Substitutions in a minibinder against a pyridoxamine 5'-phosphate oxidase domain protein

The target, a pyridoxamine 5'-phosphate oxidase N-terminal domain-containing protein from the Terrabacteria group, is represented by this sequence: MAKMAEEVIKAIGEYKPALVATADKNGMPNVSLKGSLRLLDDERVVFVNLRSPRTVKNLQENPFISATAFDPATRKGWRVWGKAEIVTSGALFEKFKKEYAERGTINHVIIINVDEALAF

The starting design is a minibinder of 68 residues: MTREEFIKFLKDNGLIEFDDESGSLLTAVASAIEMARNYADESKSPKVKKKAQQMLDALEEAYRMLQQ

Backbone model:
């Protein structure tokens, strides 16, 4: 696990929307667009899972996750790889539940504990 | 194709789940291409490689159409 460099932190704030990739226990991939993805601190990112049931199903059996976004015109962006933590209660969960109350029912907040990150 | 029709195509073919349908489709599809390519190149499972290649082919076509 590594702290993210300042250039990665700035890139995550600049390049959106983020896309996350998950896989089932056999490695079968799924991708989901996450407009909510943001920094939690210099070692973690967080997103809400709203209408992506395969994402949660995969993370329940395989915690490995990656995320990316980039501008295809300039090909600048970022990538992170890490392990997911599914949060269903507590202060962080209640904060996001309140923030997203008008966008749908949330049942899962996902923290990515970052193992590797780069900006490009 | 309309933006709504593109999003429906991506969802119906299992290419991208959408928590939020706002934002750049070009960015979303480009990012999904990179992830599908990684699975197609690096997985040791023939089933995963075949699925990833099918996803990649469809996403690359969608990308070309979005640029028009």
């Amino acid at each position: 696990m590594a702290k993210m460099a300042e250039e990665v932190i700035k890139a995550i704030g600049e390049y959106k929307p983020a896309l996350v990739a998950t896989a089932d226990k056999n490695g079968m991939p799924n991708v989901s667009l996450k407009g909510s993805l943001r920094l939690l601190d210099d070692e973690r990112v967080v997103f809400v899972n709203l209408r992506s049931p395969r994402t949660v199903k995969n993370l329940q059996e395989n915690p490995f996750i990656s995320a990316t976004a980039f501008d295809p015109a300039t090909r600048k962006g970022w990538r992170v790889w890490g392990k997911a933590e599914i949060v269903t209660s507590g202060a962080l969960f209640e904060k996001f539940k309140k923030e997203y109350a008008e966008r749908g029912t949330i049942n899962h907040v996902i923290i990515i504990n970052v193992d590797e990150a780069l900006a490009f | 194709m309309t933006r709504e029709e593109f999003i429906k195509f991506l969802k119906d073919n299992g290419l991208i789940e959408f928590d939020d349908e706002s934002g750049s489709l070009l960015t979303a599809v480009a990012s999904a291409i990179e992830m599908a390519r990684n699975y197609a190149d690096e997985s040791k499972s023939p089933k995963v490689k075949k699925k990833a290649q099918q996803m990649l082919d469809a996403l690359e076509e969608a990308y070309r159409m979005l640029q028009q």

The binder meets the site in three places. A loop containing its E17 and D19 runs beside the target strand at V31 to L33, pairing backbone with backbone. Its second helix lies across a largely nonpolar surface that includes target L19, V31, F70 and P72, and its third helix reaches target G27 and M28. All structures and outcomes here are computed predictions, untested by experiment.

The starting design is the first running best, and each mutant is made from, and compared with, the running best of the moment. Y63V shortens a tyrosine in the third helix that rests against target P72. By the model, this mutant is far less likely to bind. No reliable placement of the binder emerges, so the aromatic ring may support either the contact or the binder's own fold.

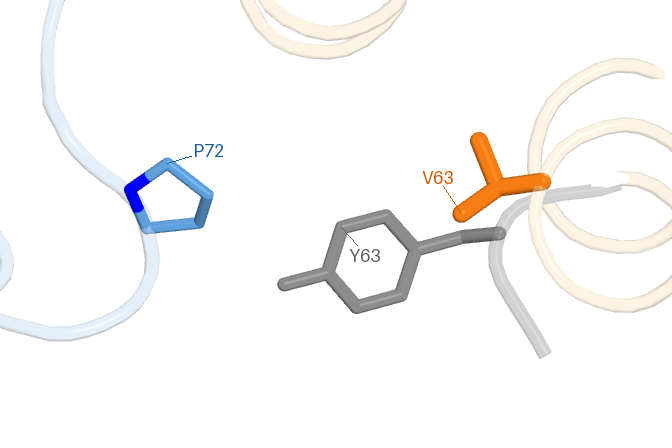
Y63V near target P72, overlaid on the earlier pose, with the old side chain gray, the new one orange and the target residue blue. In every panel, a dashed line is a polar contact in that particular model; the discussion ignores those that don't recur across predictions.

F18Y adds a hydroxyl to a loop phenylalanine that touches target L33. The predicted effect is strongly negative, and the complex cannot be modelled with confidence. A polar group may be costly in the space this ring occupies.

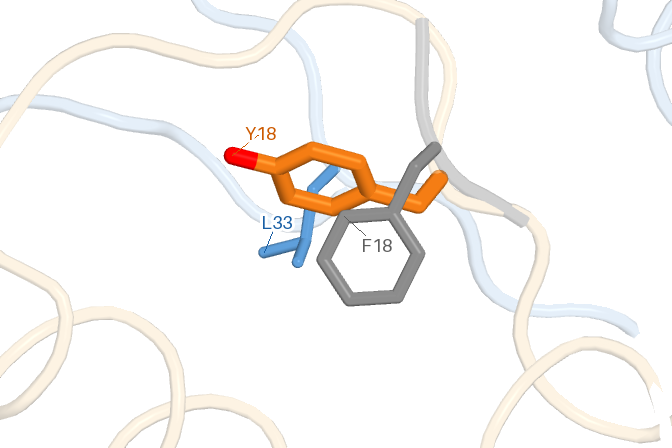
F18Y beside target L33.

D19T replaces a loop aspartate that forms a salt bridge with target K34 and hydrogen bonds to the backbone of target L50, R51 and S52. The mutant is far inferior by the score and has no dependable docking position. Threonine lacks both the charge and the shape of a carboxylate, and probably cannot sustain this network.

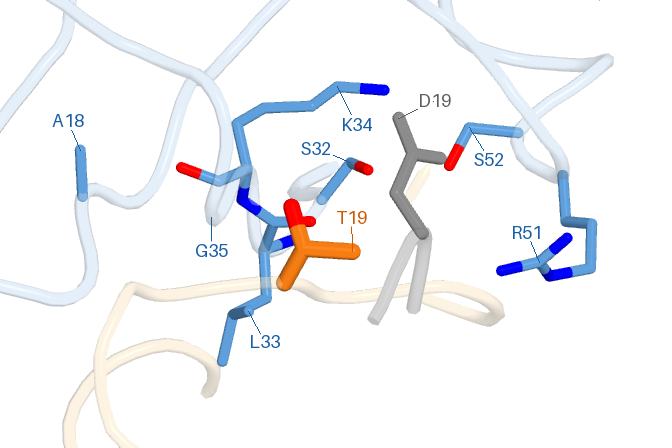
D19T overlaid on the earlier pose, with target L33, K34, R51 and S52.

V48I enlarges a third-helix valine lying against target G27 and M28. Binding becomes much less likely, by the model. The binder's position is left uncertain, so no contacts explain why such a small addition costs so much.

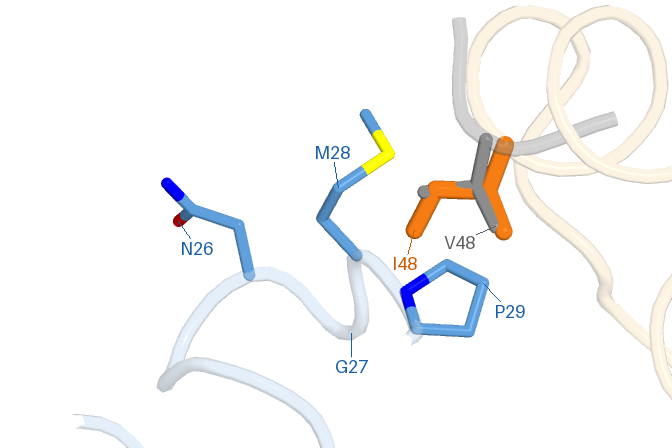
V48I beside target N26, G27, M28 and P29.

In the second helix, A36L replaces an alanine that has no consistent contact with the target. The predicted effect is positive, and this mutant becomes the running best. The leucine reaches target P29 and V31, while binder A28 comes against target L33. A longer nonpolar side chain likely covers hydrophobic surface that alanine cannot reach.

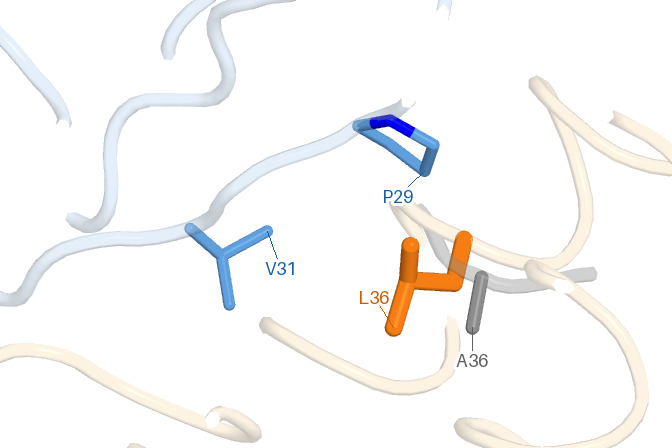
A36L with target P29 and V31.

E17H alters a loop glutamate that hydrogen bonds to target N30 and T55 and to the backbone of R54 and T55, while its own backbone pairs with target V31 and L33. By the score, the result is far inferior. No convincing complex forms; perhaps the histidine ring fits poorly here, at least in this version of the binder.

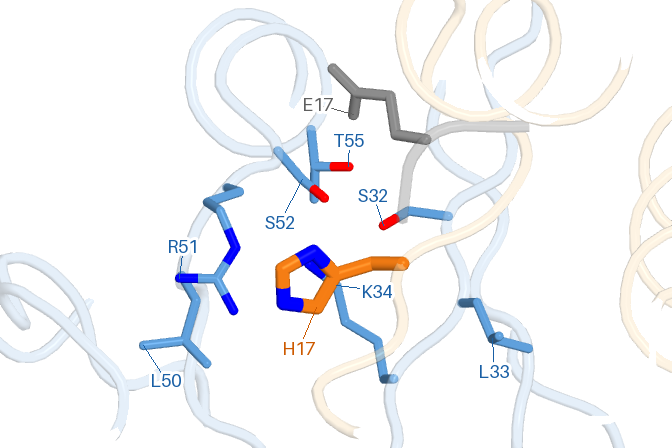
E17H overlaid on the earlier pose, with target S32, L33, S52 and T55.

Y39N exchanges a second-helix tyrosine, in contact with target P29, for a small amide. The model rates this mutant less likely to bind. Asparagine only grazes P29, and binder A28 loses its contact with target L33. Aromatic rings pack well against proline, and losing that surface plausibly loosens the helix.

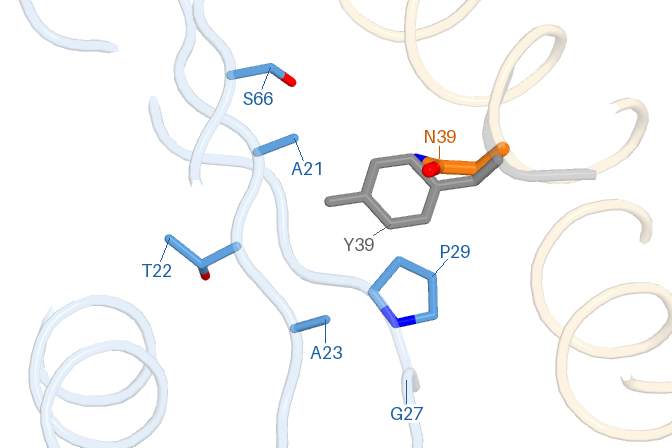
Y39N among target A21, A23, P29 and S66.

A28I enlarges the second-helix alanine that now touches target L33. The mutant is superior by the score, so A28I joins A36L in the running best. Isoleucine keeps the same partner and probably buries more of it. Elsewhere, binder T27, M35 and N38 gain contacts with target P72, V20 and R79, respectively, although M35 leaves target S66 and D19 loses its bond to the backbone of target S52.

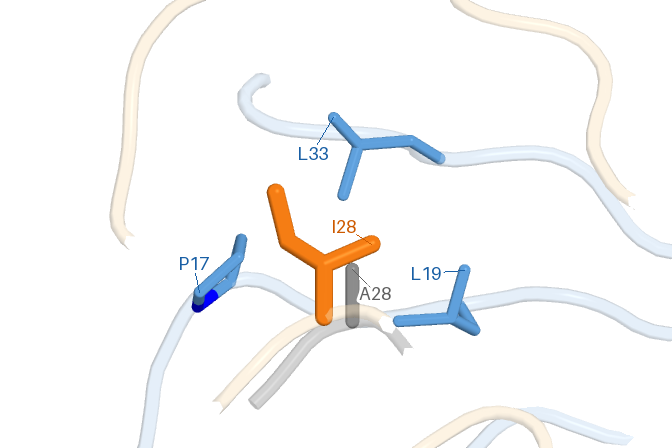
A28I with target P17, L19 and L33.

M35A and E42R are made together in the second helix. The methionine lies across target L19, V20, A21, V31, A67 and T68, and the glutamate hydrogen bonds to target W81. Their joint predicted effect is positive, and both are carried forward. A35 still touches target L19, and its backbone hydrogen bonds to target S66; R42 rests on W81 and forms a salt bridge with target E116. Binder A32 and D20 gain contacts with target L19 and G35, while binder E34 gives up a salt bridge with target R79. The smaller residue may let the helix settle closer, and arginine may suit its acidic neighbor, but neither substitution can be credited alone.

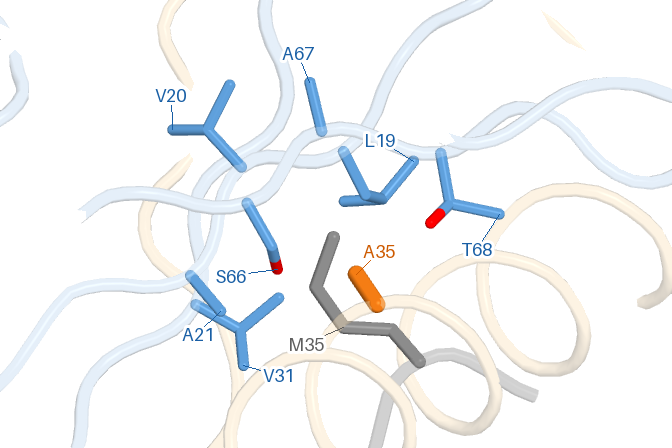
M35A among target L19, A21, V31, S66 and T68.

D19W puts a bulky ring in place of the aspartate that links the binder loop to target K34 and L50 through S52. This mutant is inferior by the score. Tryptophan touches only target L33, the polar network disappears, and backbone pairing with L33 passes to binder F18. Together with D19T, this suggests that the position needs a compact, negatively charged group.

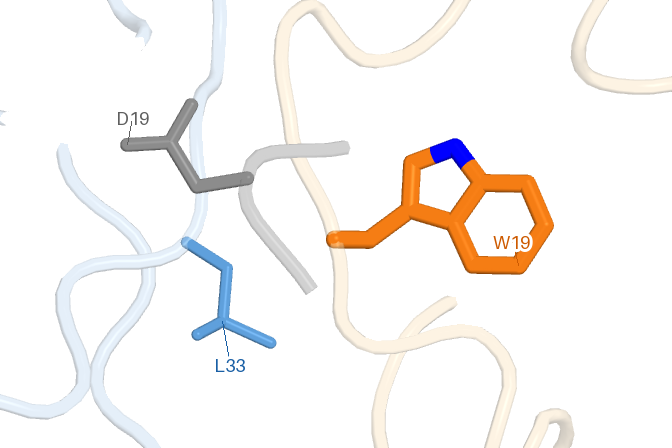
D19W near target L33, with the old binder overlaid on the new pose.

D20S changes the adjacent loop aspartate, which hydrogen bonds to the backbone of target G35. The predicted effect is neutral, and the running best stands. Serine merely brushes target L33 and G35, so the original bond appears dispensable.

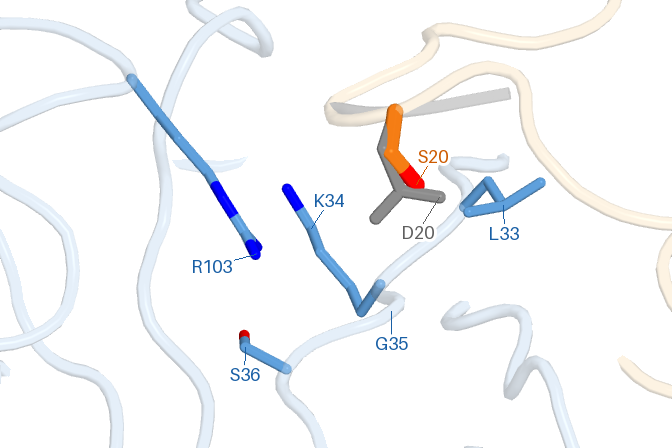
D20S with target L33, K34, G35 and S36.

V48I is now made in the current running best, where the valine touches target G27. The mutant is about as likely to bind, by the model, and is not kept. Isoleucine contacts target A23 as well as G27, and binder M55 reaches target N30 and V31. Since the same substitution is strongly unfavorable in the starting design, the intervening changes may have made the interface more tolerant.

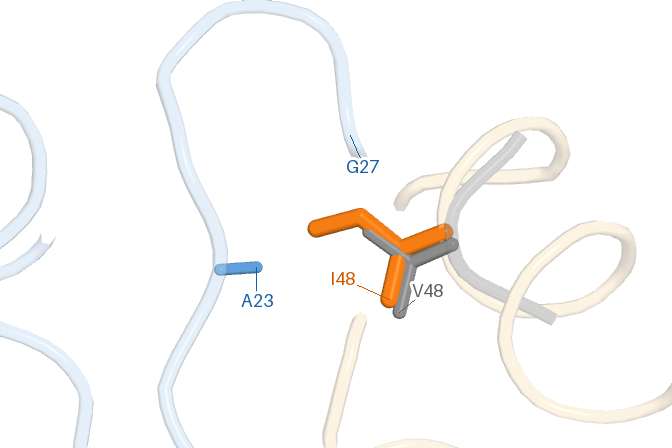
V48I beside target A23 and G27.

L15M replaces a loop leucine that scarcely reaches target V31. By the score, little changes, and leucine stays. Methionine is just as marginal a contact, as suits a position at the edge of the interface.

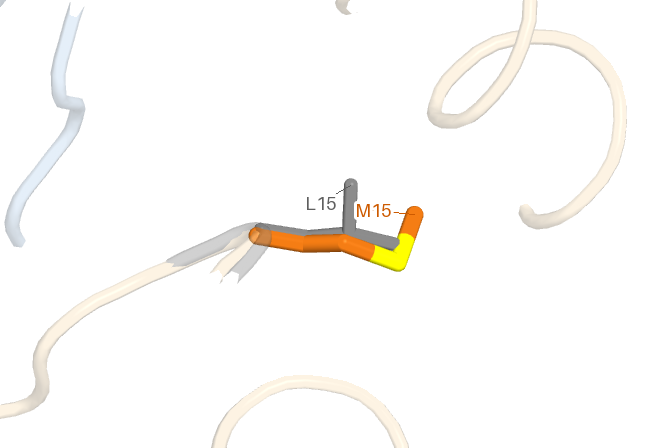
L15M, with no target residue near enough to be drawn.

E17R reverses the charge of the glutamate bonded to target N30, R54 and T55. The prediction is essentially unchanged, and the substitution is set aside. Arginine retains the bond to N30 and the backbone pairing with target V31 and L33, but loses the bonds to R54 and T55 and brings a positive charge near that of R54. The backbone pairing may matter more than the charge.

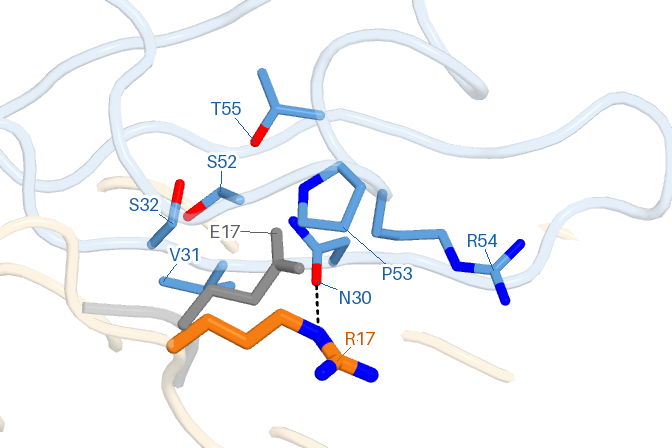
E17R with target N30, V31, S32, R54 and T55.

K51I removes a third-helix lysine that lies against target M28 and P29 and hydrogen bonds to the backbone of target N26. The mutant is roughly level by the score, so lysine remains. Isoleucine preserves the nonpolar contacts, and binder K47 takes up the bond to N26, which probably compensates.

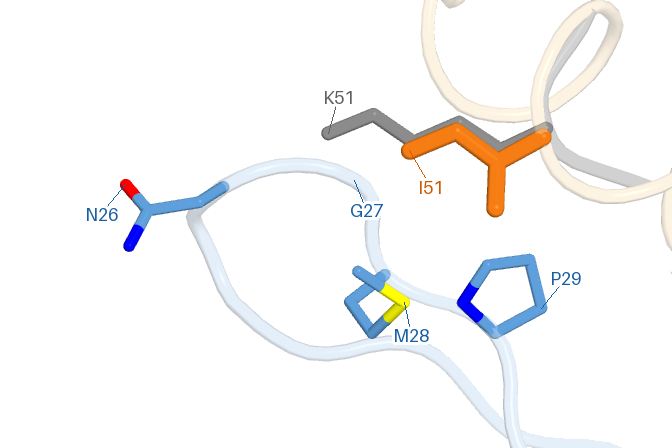
K51I beside target N26, M28 and P29.

E34I replaces a second-helix glutamate that touches target F70 and F120. The model finds binding about equally likely, and the running best is retained. Isoleucine meets both rings and also target T68, while binder A35 loses touch with target L19. In this setting the position seems to supply packing surface, with little need for charge.

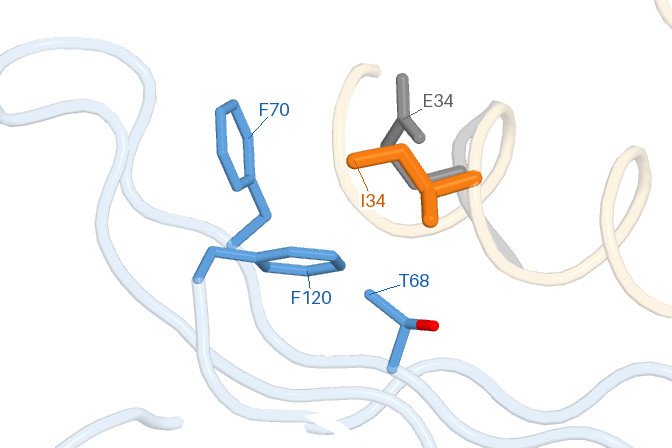
E34I with target T68, F70 and F120.

E17A trims away the carboxylate that reaches target N30, R54 and T55. The predicted effect is negligible, and glutamate is kept. Alanine still pairs its backbone with target V31 and L33 and touches target S32, supporting the inference that the main chain does most of the work. Histidine was tested in an earlier binder, so its penalty could reflect either its shape or a less forgiving interface.

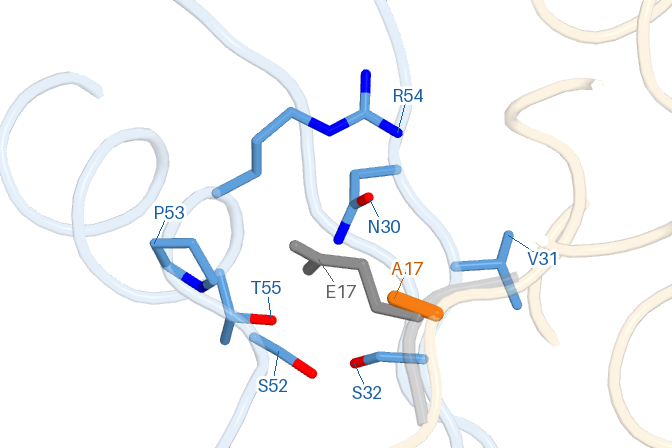
E17A with target N30, V31, S32 and T55.

F18W and S31F enlarge two residues at once. The loop phenylalanine touches target L33, and the second-helix serine touches target L19 and hydrogen bonds to the backbone of target F70. By the model, the pair makes binding far less likely. W18 only skims target L33, R51 and S52. F31 contacts target P17, L19, F70 and P72, but binder I28 loses L33 and binder A30 loses F70 and P72. The added bulk may displace the helix, though the blame cannot be divided between the two substitutions.

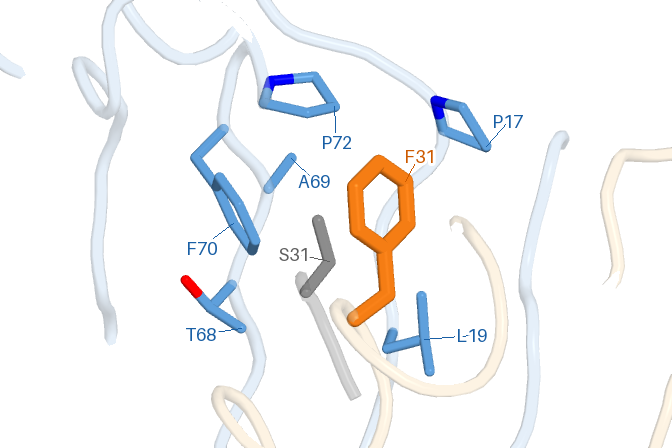
S31F among target P17, L19, F70 and P72.

The best design overall carries A28I, M35A, A36L and E42R. It is far superior to the start by the score, and its interface is predicted with confidence.

Its sequence is: MTREEFIKFLKDNGLIEFDDESGSLLTIVASAIEALRNYADRSKSPKVKKKAQQMLDALEEAYRMLQQ

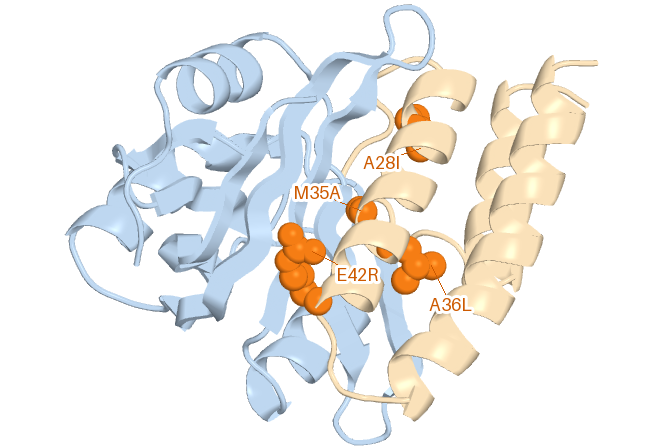
The final complex, with the target pale blue, the binder pale orange and the side chains that differ from the start shown as orange spheres.

For this target, the predictions favor a second helix with nonpolar side chains sized to the surface beneath them: isoleucine at binder position 28 against target L33, leucine at 36 against target P29 and V31, and tyrosine at 39, which in the final complex lies over target A21 to A23 and F64 to S66. They also favor, as a pair, alanine at 35 over target L19 and arginine at 42 beside target W81 and E116.

In the binder loop, the predictions favor backbone pairing with target V31 and L33, phenylalanine at 18, and aspartate at 19 to engage target K34 and L50 through S52. Once the helix is well fitted, binder positions 15, 17, 20, 34, 48 and 51 accept some variation without predicted gain. The changes to avoid, by the model, are replacing binder D19, shrinking Y39 or Y63, adding a hydroxyl to F18, and enlarging 18 and 31 together, along with histidine at 17 or isoleucine at 48 in a less developed interface.